# Substitutions in a minibinder directed at a staphylococcal DUF1722 protein

A helical tryptophan, set among isoleucines and lysines, distinguished the site on the target, a DUF1722 domain-containing protein from Staphylococcus. All structures were computed rather than measured, as was every judgment that a substitution strengthened, weakened or preserved binding.

Target sequence: MKEITKIQKYWHYQKYNVMMRDYRDYLHIKTIIKHGATYEELIQAIDTILQKPIGHKAFINTFQHLWGYFKKEATIEEKEHYLQIMDLLESQSTHYTSYIHFIQQLIQKYNNQYLYQSAIMDIS

Starting binder, 63 residues: QISAEELARALFRLILDNDGKVPSEETKDRHERLVRQLSAIDPEYPESIWLAKQAMEAAEKQQ

Here is the predicted structure of the unmutated complex.
Amino acid sequence: MKEITKIQKYWHYQKYNVMMRDYRDYLHIKTIIKHGATYEELIQAIDTILQKPIGHKAFINTFQHLWGYFKKEATIEEKEHYLQIMDLLESQSTHYTSYIHFIQQLIQKYNNQYLYQSAIMDIS
Amino acid sequence: QISAEELARALFRLILDNDGKVPSEETKDRHERLVRQLSAIDPEYPESIWLAKQAMEAAEKQQ
Repeated sequence: MKEITKIQKYWHYQKYNVMMRDYRDYLHIKTIIKHGATYEELIQAIDTILQKPIGHKAFINTFQHLWGYFKKEATIEEKEHYLQIMDLLESQSTHYTSYIHFIQQLIQKYNNQYLYQSAIMDIS
Repeated sequence: QISAEELARALFRLILDNDGKVPSEETKDRHERLVRQLSAIDPEYPESIWLAKQAMEAAEKQQ
């Protein structure tokens, strides 16, 4: 596999893991890729970022972004569940894994091939 | 003459620049041209092309 294809595949895999740490780190990784980072440099930069805990604001932003892929086709019950999770997050709930499981269920139900290749699917 | 690697990098850069945005018609047109050019030159980039197509389709749905 060509190096640029490895970079593209790995970034697609990890980008939401990076985004939920800190949105500035998400922007930083995009910048180093555009400026010619190697596959090894990408792995090292992402490994460093993923040592950080999930940031609460960053998680809310990431969760809203992921919901955006489903909001037009989601059922009323799924929209109500999303709003309930948003209320819990705004009340400082940190049950991030259960909220990610909700997104995983949407990815599976709606067969979102773009998100099937994401590390989001591997969170247990 | 543009190499397959240069086309693959241009296609990926387009996707990176548009990530998180609703694509303009100009962005969609450029994406389609790069996909056609890369597909015609080198079959060794099928995964890069597939990833770029999925990213554009997903971006169009985020309205």

Each variant was compared with the baseline, the best design up to that point. All substitutions were in the binder.

## L to I at position 16, Y to F at 45, L to K at 51 and K to R at 61

The computed verdict was strongly destabilizing for binding, with no reliable pose. In the baseline, L16 in helix 1 lay against target K30, I33 and K34, and L51 in helix 3 against target Q8, K9 and H12. Loop residue Y45 touched target K2, while K61 was peripheral. Placing lysine beside target K9 may have caused repulsion, but no substitution was isolated.

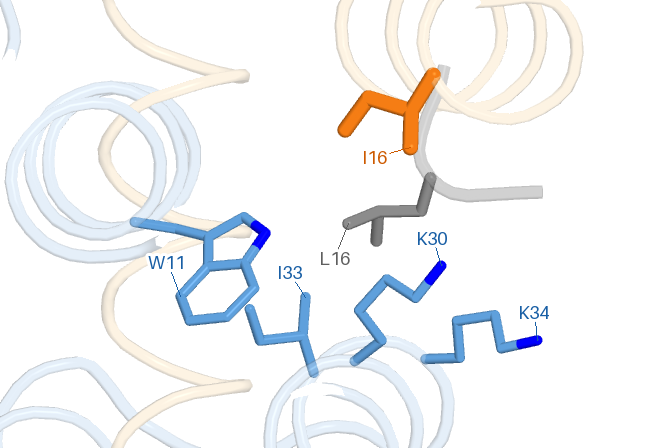
L to I at position 16, overlaid on the earlier pose near W11, K30, I33 and K34 (old side chain gray, new orange, target blue). Each close-up shows one of several predicted models, with close polar atoms joined by dashes; some don't hold up in repeat predictions, and the text doesn't count them.

## L to G at position 16, D to E at 17 and D to E at 19

With these substitutions, predicted recognition deteriorated sharply, leaving no dependable complex. D17 had formed a salt bridge with target K34, while loop residue D19 had paired with target K15 and hydrogen-bonded to target Y26. Both charges were preserved, whereas glycine removed the leucine's packing surface and could have loosened the helix.

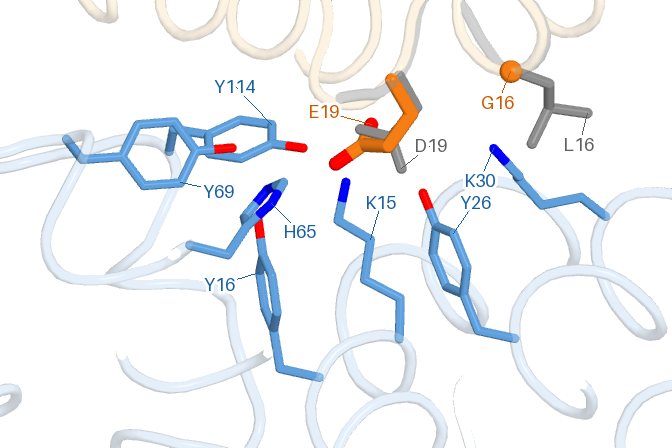
D to E at position 19 and L to G at 16, overlaid on the earlier pose near target K15, Y26 and K30.

## R to F at position 9, L to Q at 51 and Q to Y at 62

Incorporating these substitutions reduced predicted affinity. F9 kept the contact with target I4 and reached K34. Y62 packed on target H65, G68 and Y69 but gave up the glutamine's hydrogen bond to the H65 backbone. Q51 bonded to target Q117 while leaving H12. Elsewhere, binder L16 gained a backbone hydrogen bond to target K30, but binder S48 lost its backbone bond to target Q8, and binder Q54 left target Y114. Poorer seating of helix 3 may have outweighed the gains.

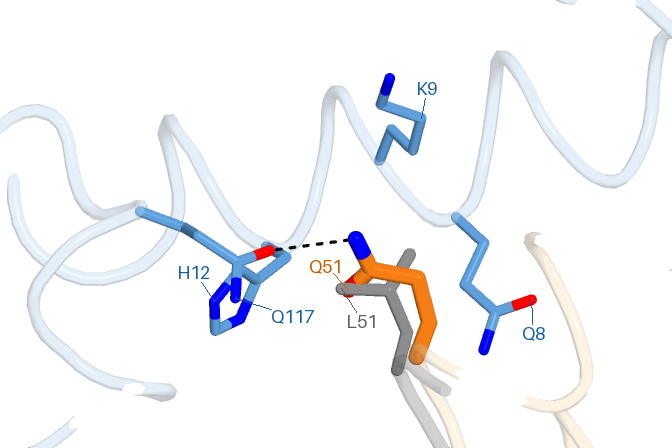
L to Q at position 51, with target Q8, K9, H12 and Q117.

## E to P at positions 44 and 47

This variant was expected to bind far less tightly than the baseline, and its placement was uncertain. E44, in a loop, had formed a salt bridge with target K2, and E47 with target K9. Proline removed both charges and, lacking an amide hydrogen, may have distorted the beginning of helix 3.

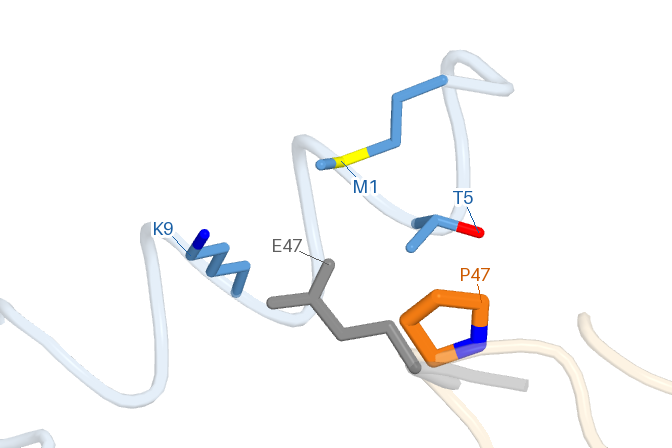
E to P at position 47, overlaid on the earlier pose near target M1, T5 and K9.

## D to E at position 19 and S to A at 39

The modelled verdict was strongly destabilizing, without a trustworthy pose. Glutamate retained the charge that had paired with target K15, and S39 in helix 2 had made no steady contact. The contacts did not explain the result.

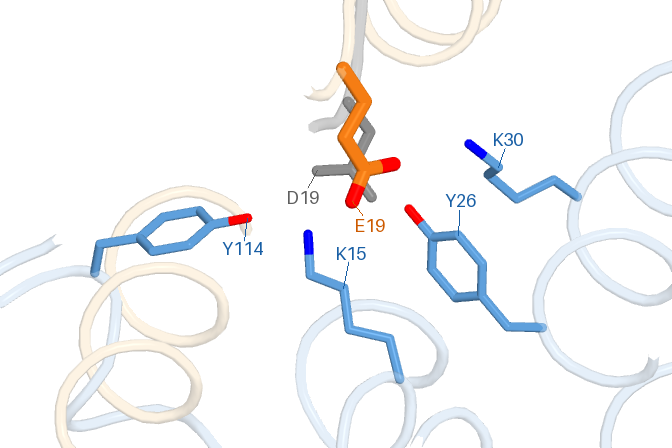
D to E at position 19, overlaid on the earlier pose near target K15, Y26 and K30.

## L to K at position 16 and Q to L at 62

When both were made, predicted recognition fell steeply and no pose was well supported. Leucine at 62 could not supply the side-chain hydrogen bond to target H65. Lysine at 16 replaced hydrophobic packing with a positive charge between target K30 and K34, a plausible source of repulsion.

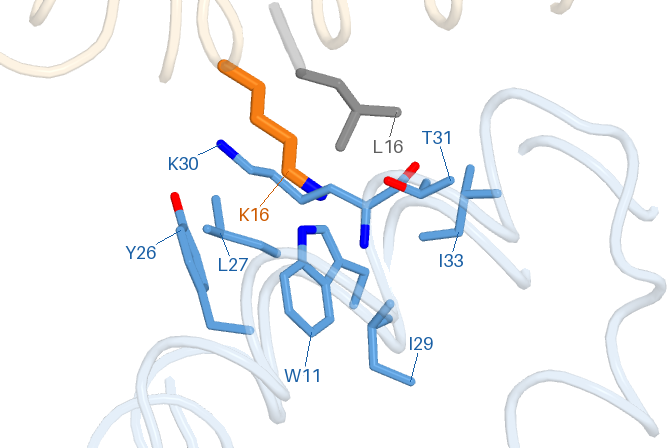
L to K at position 16, overlaid on the earlier pose near target W11, K30 and I33.

## D to Q at position 17 and L to N at 51

Introducing this pair greatly reduced predicted affinity and left the binding mode unresolved. Glutamine lacked the charge for a salt bridge with target K34, and the polar asparagine probably covered target Q8, K9 and H12 less well than leucine.

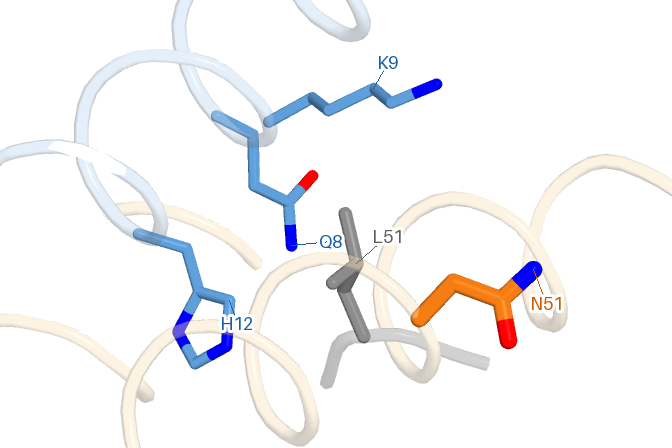
L to N at position 51, overlaid on the earlier pose near target Q8, K9 and H12.

## G to S at position 20 and W to L at 50

The variant was modelled as binding far less tightly, with no credible pose. G20 had only grazed target H65, but its loop may have needed glycine's flexibility. Leucine also offered less surface than W50 had laid against target Q113 and Q117.

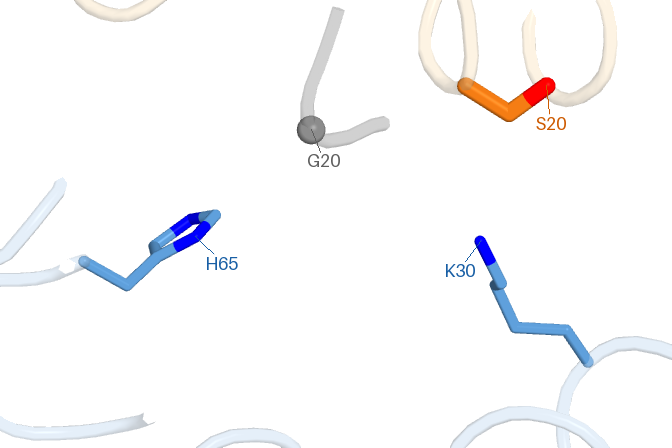
G to S at position 20, overlaid on the earlier pose near target K30 and H65.

## S to T at position 24 and Q to L at 62

The computed verdict was stabilizing, and this variant became the baseline. Loop position 24 had no steady contact before or after. L62 exchanged the hydrogen bond to target H65 for packing across G68 and Y69, a surface suited to a nonpolar side chain. Binder L16 also gained a backbone hydrogen bond to target K30. Since L62 was tolerated here, K16 was the likelier cause of the earlier loss.

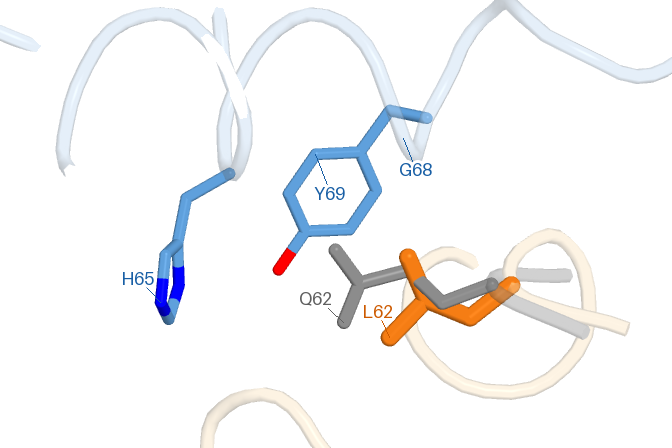
Q to L at position 62, with target H65, G68 and Y69.

## D to E at position 19 and Q to V at 54

With both in place, predicted recognition improved, and both were carried forward. E19 kept the links to target K15 and Y26, packed along K15, and added a hydrogen bond to W11 and a salt bridge with K30, apparently through its longer reach. V54, like the glutamine, rested on target Y114. The earlier losses with E19 therefore probably reflected the accompanying substitutions or the different baseline.

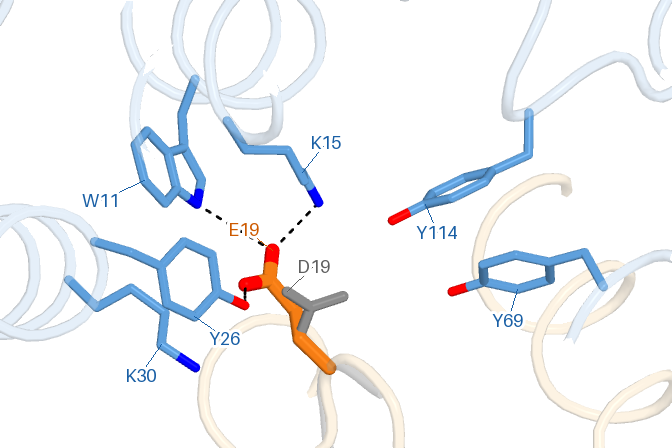
D to E at position 19, with target W11, K15, Y26 and K30.

## S to A at position 48 and L to A at 62

Incorporating the alanines lowered predicted affinity greatly. Without the hydroxyl, position 48 lost its side-chain hydrogen bonds to target T5 and Q8, keeping only T5 packing and the backbone bond to Q8. A62 touched target Y69 but no longer G68, and binder E47 lost contact with target T5. Both ends of helix 3 thus appeared less firmly held.

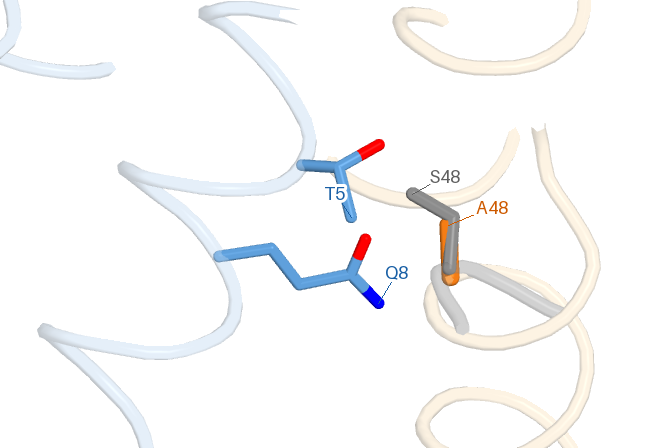
S to A at position 48, with target T5 and Q8.

## R to Y at position 13, E to D at 32 and E to A at 44

This variant was expected to bind more tightly and became the baseline. Y13 in helix 1 retained packing on target K34 and added a hydrogen bond to the I33 backbone, while removing a positive charge beside a lysine. Position 32 remained away from the interface. A44 gave up the salt bridge with target K2, which was evidently dispensable here.

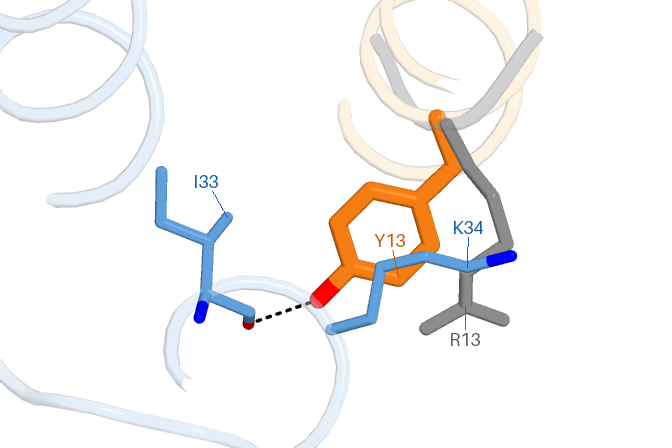
R to Y at position 13, with target I33 and K34.

## F to L at position 12, Y to N at 13, D to E at 17 and K to P at 61

The predicted verdict was strongly destabilizing. F12 had spanned target I4, I7, Q8, W11 and I33, whereas the smaller leucine missed I7 and W11. N13 lost the bond to the target I33 backbone, and E17 touched target K34 without a salt bridge. P61 lost the lysine's marginal contacts, and binder E19 stopped packing on target K15. The damage probably centered on helix 1.

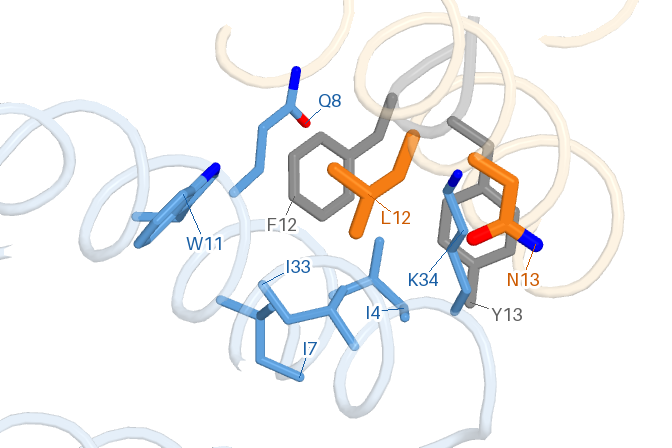
F to L at position 12 and Y to N at 13, with target I4, I7, Q8, W11, I33 and K34.

## F to H at position 12, L to P at 16, Y to W at 45 and E to M at 47

Once these were made, predicted recognition deteriorated severely, and no pose could be trusted. Histidine brought polarity into the hydrophobic patch, and proline probably disrupted helix 1 where L16 had met target W11, K30 and I33. Tryptophan added bulk near target K2 and I4, while methionine could not form the salt bridge with target K9.

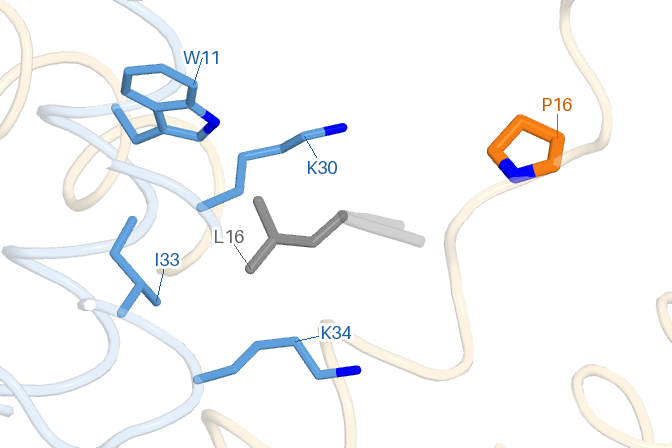
L to P at position 16, overlaid on the earlier pose near target W11, K30, I33 and K34.

## R to K at position 9 and V to A at 22

Incorporating this pair left predicted affinity essentially unaltered, and the baseline was retained. Lysine packed on target I4 as arginine had, and loop position 22 made no steady contact. Binder Y13 lost its hydrogen bond to target I33 without evident cost.

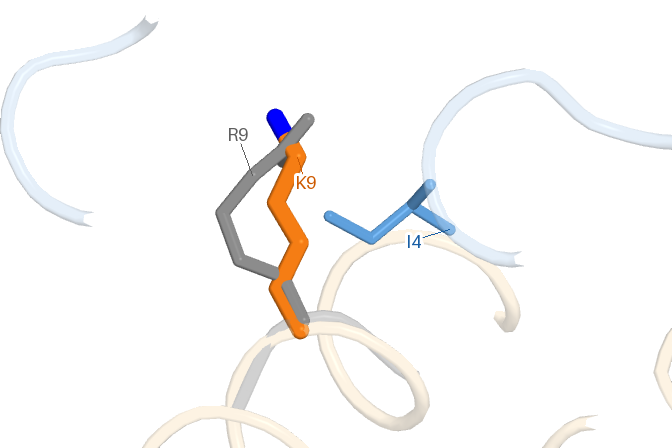
R to K at position 9, with target I4.

## Y to R at position 13 and E to P at 47

The variant was expected to bind far less tightly and had no reliable placement. Arginine returned a positive charge beside target K34, although earlier baselines had accommodated it. Proline, which again removed the salt bridge with target K9 and may have strained helix 3, was the stronger suspect.

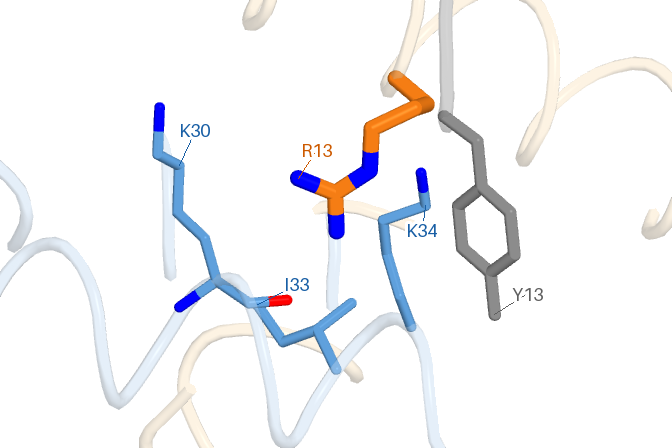
Y to R at position 13, overlaid on the earlier pose near target K30, I33 and K34.

## R to K at position 9, D to R at 29, I to A at 41 and W to R at 50

The computed verdict was stabilizing, and all were retained. R50 replaced the tryptophan's packing on target Q117 with a hydrogen bond, suiting that polar side chain. Binder K9 still touched target I4, and positions 29 and 41 in helix 2 made no steady contact. Binder E47 stopped packing on target K9 but kept the salt bridge. No single substitution could be credited.

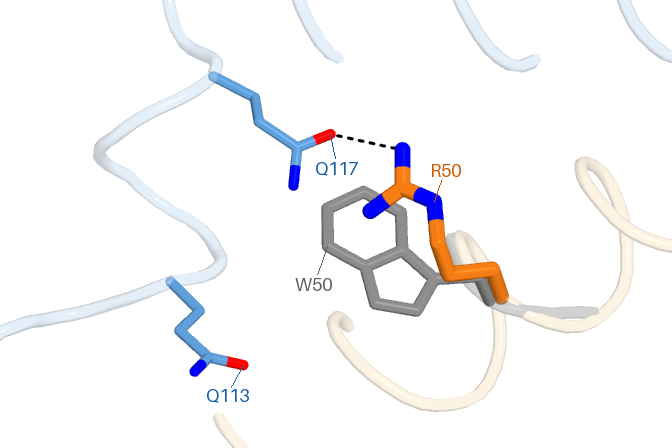
W to R at position 50, with target Q113 and Q117.

## The final design and the preferences of the site

This last variant was the best overall, with a confidently modelled interface and far better predicted binding than the starting design.

Final binder: QISAEELAKALFYLILDNEGKVPTEETKRRHDRLVRQLSAADPAYPESIRLAKVAMEAAEKLQ

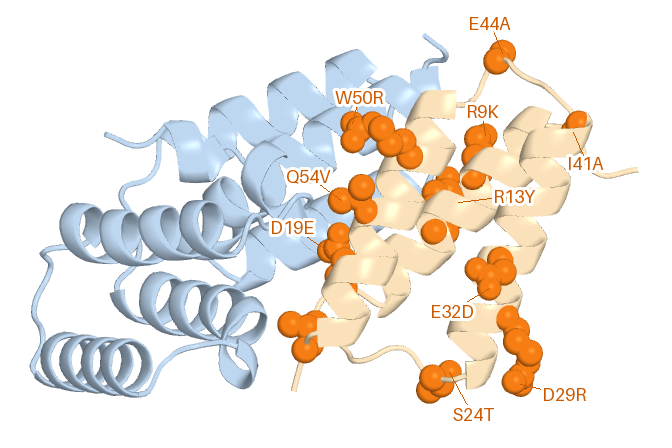
The final complex, with the target pale blue, the binder pale orange and side chains differing from the start as orange spheres.

Although substitutions were tested only in combination, the predictions favored a hydrophobic center on helix 1, with F12 and L16 covering target W11 and I33, and Y13 alongside. Acidic residues suited the surrounding lysines: binder D17 for target K34, E19 for target K15 and K30, and E47 for target K9. Along helix 3 and the following loop, they favored a hydroxyl at 48 for target T5 and Q8, a hydrogen-bond donor at 50 for Q117, leucine at 51 against H12, and nonpolar side chains at 54 and 62 against Y114 and Y69. They disfavored variants with proline in the contacting helices, smaller or polar replacements at 12, 16 and 51, or added positive charge at 16 or 51.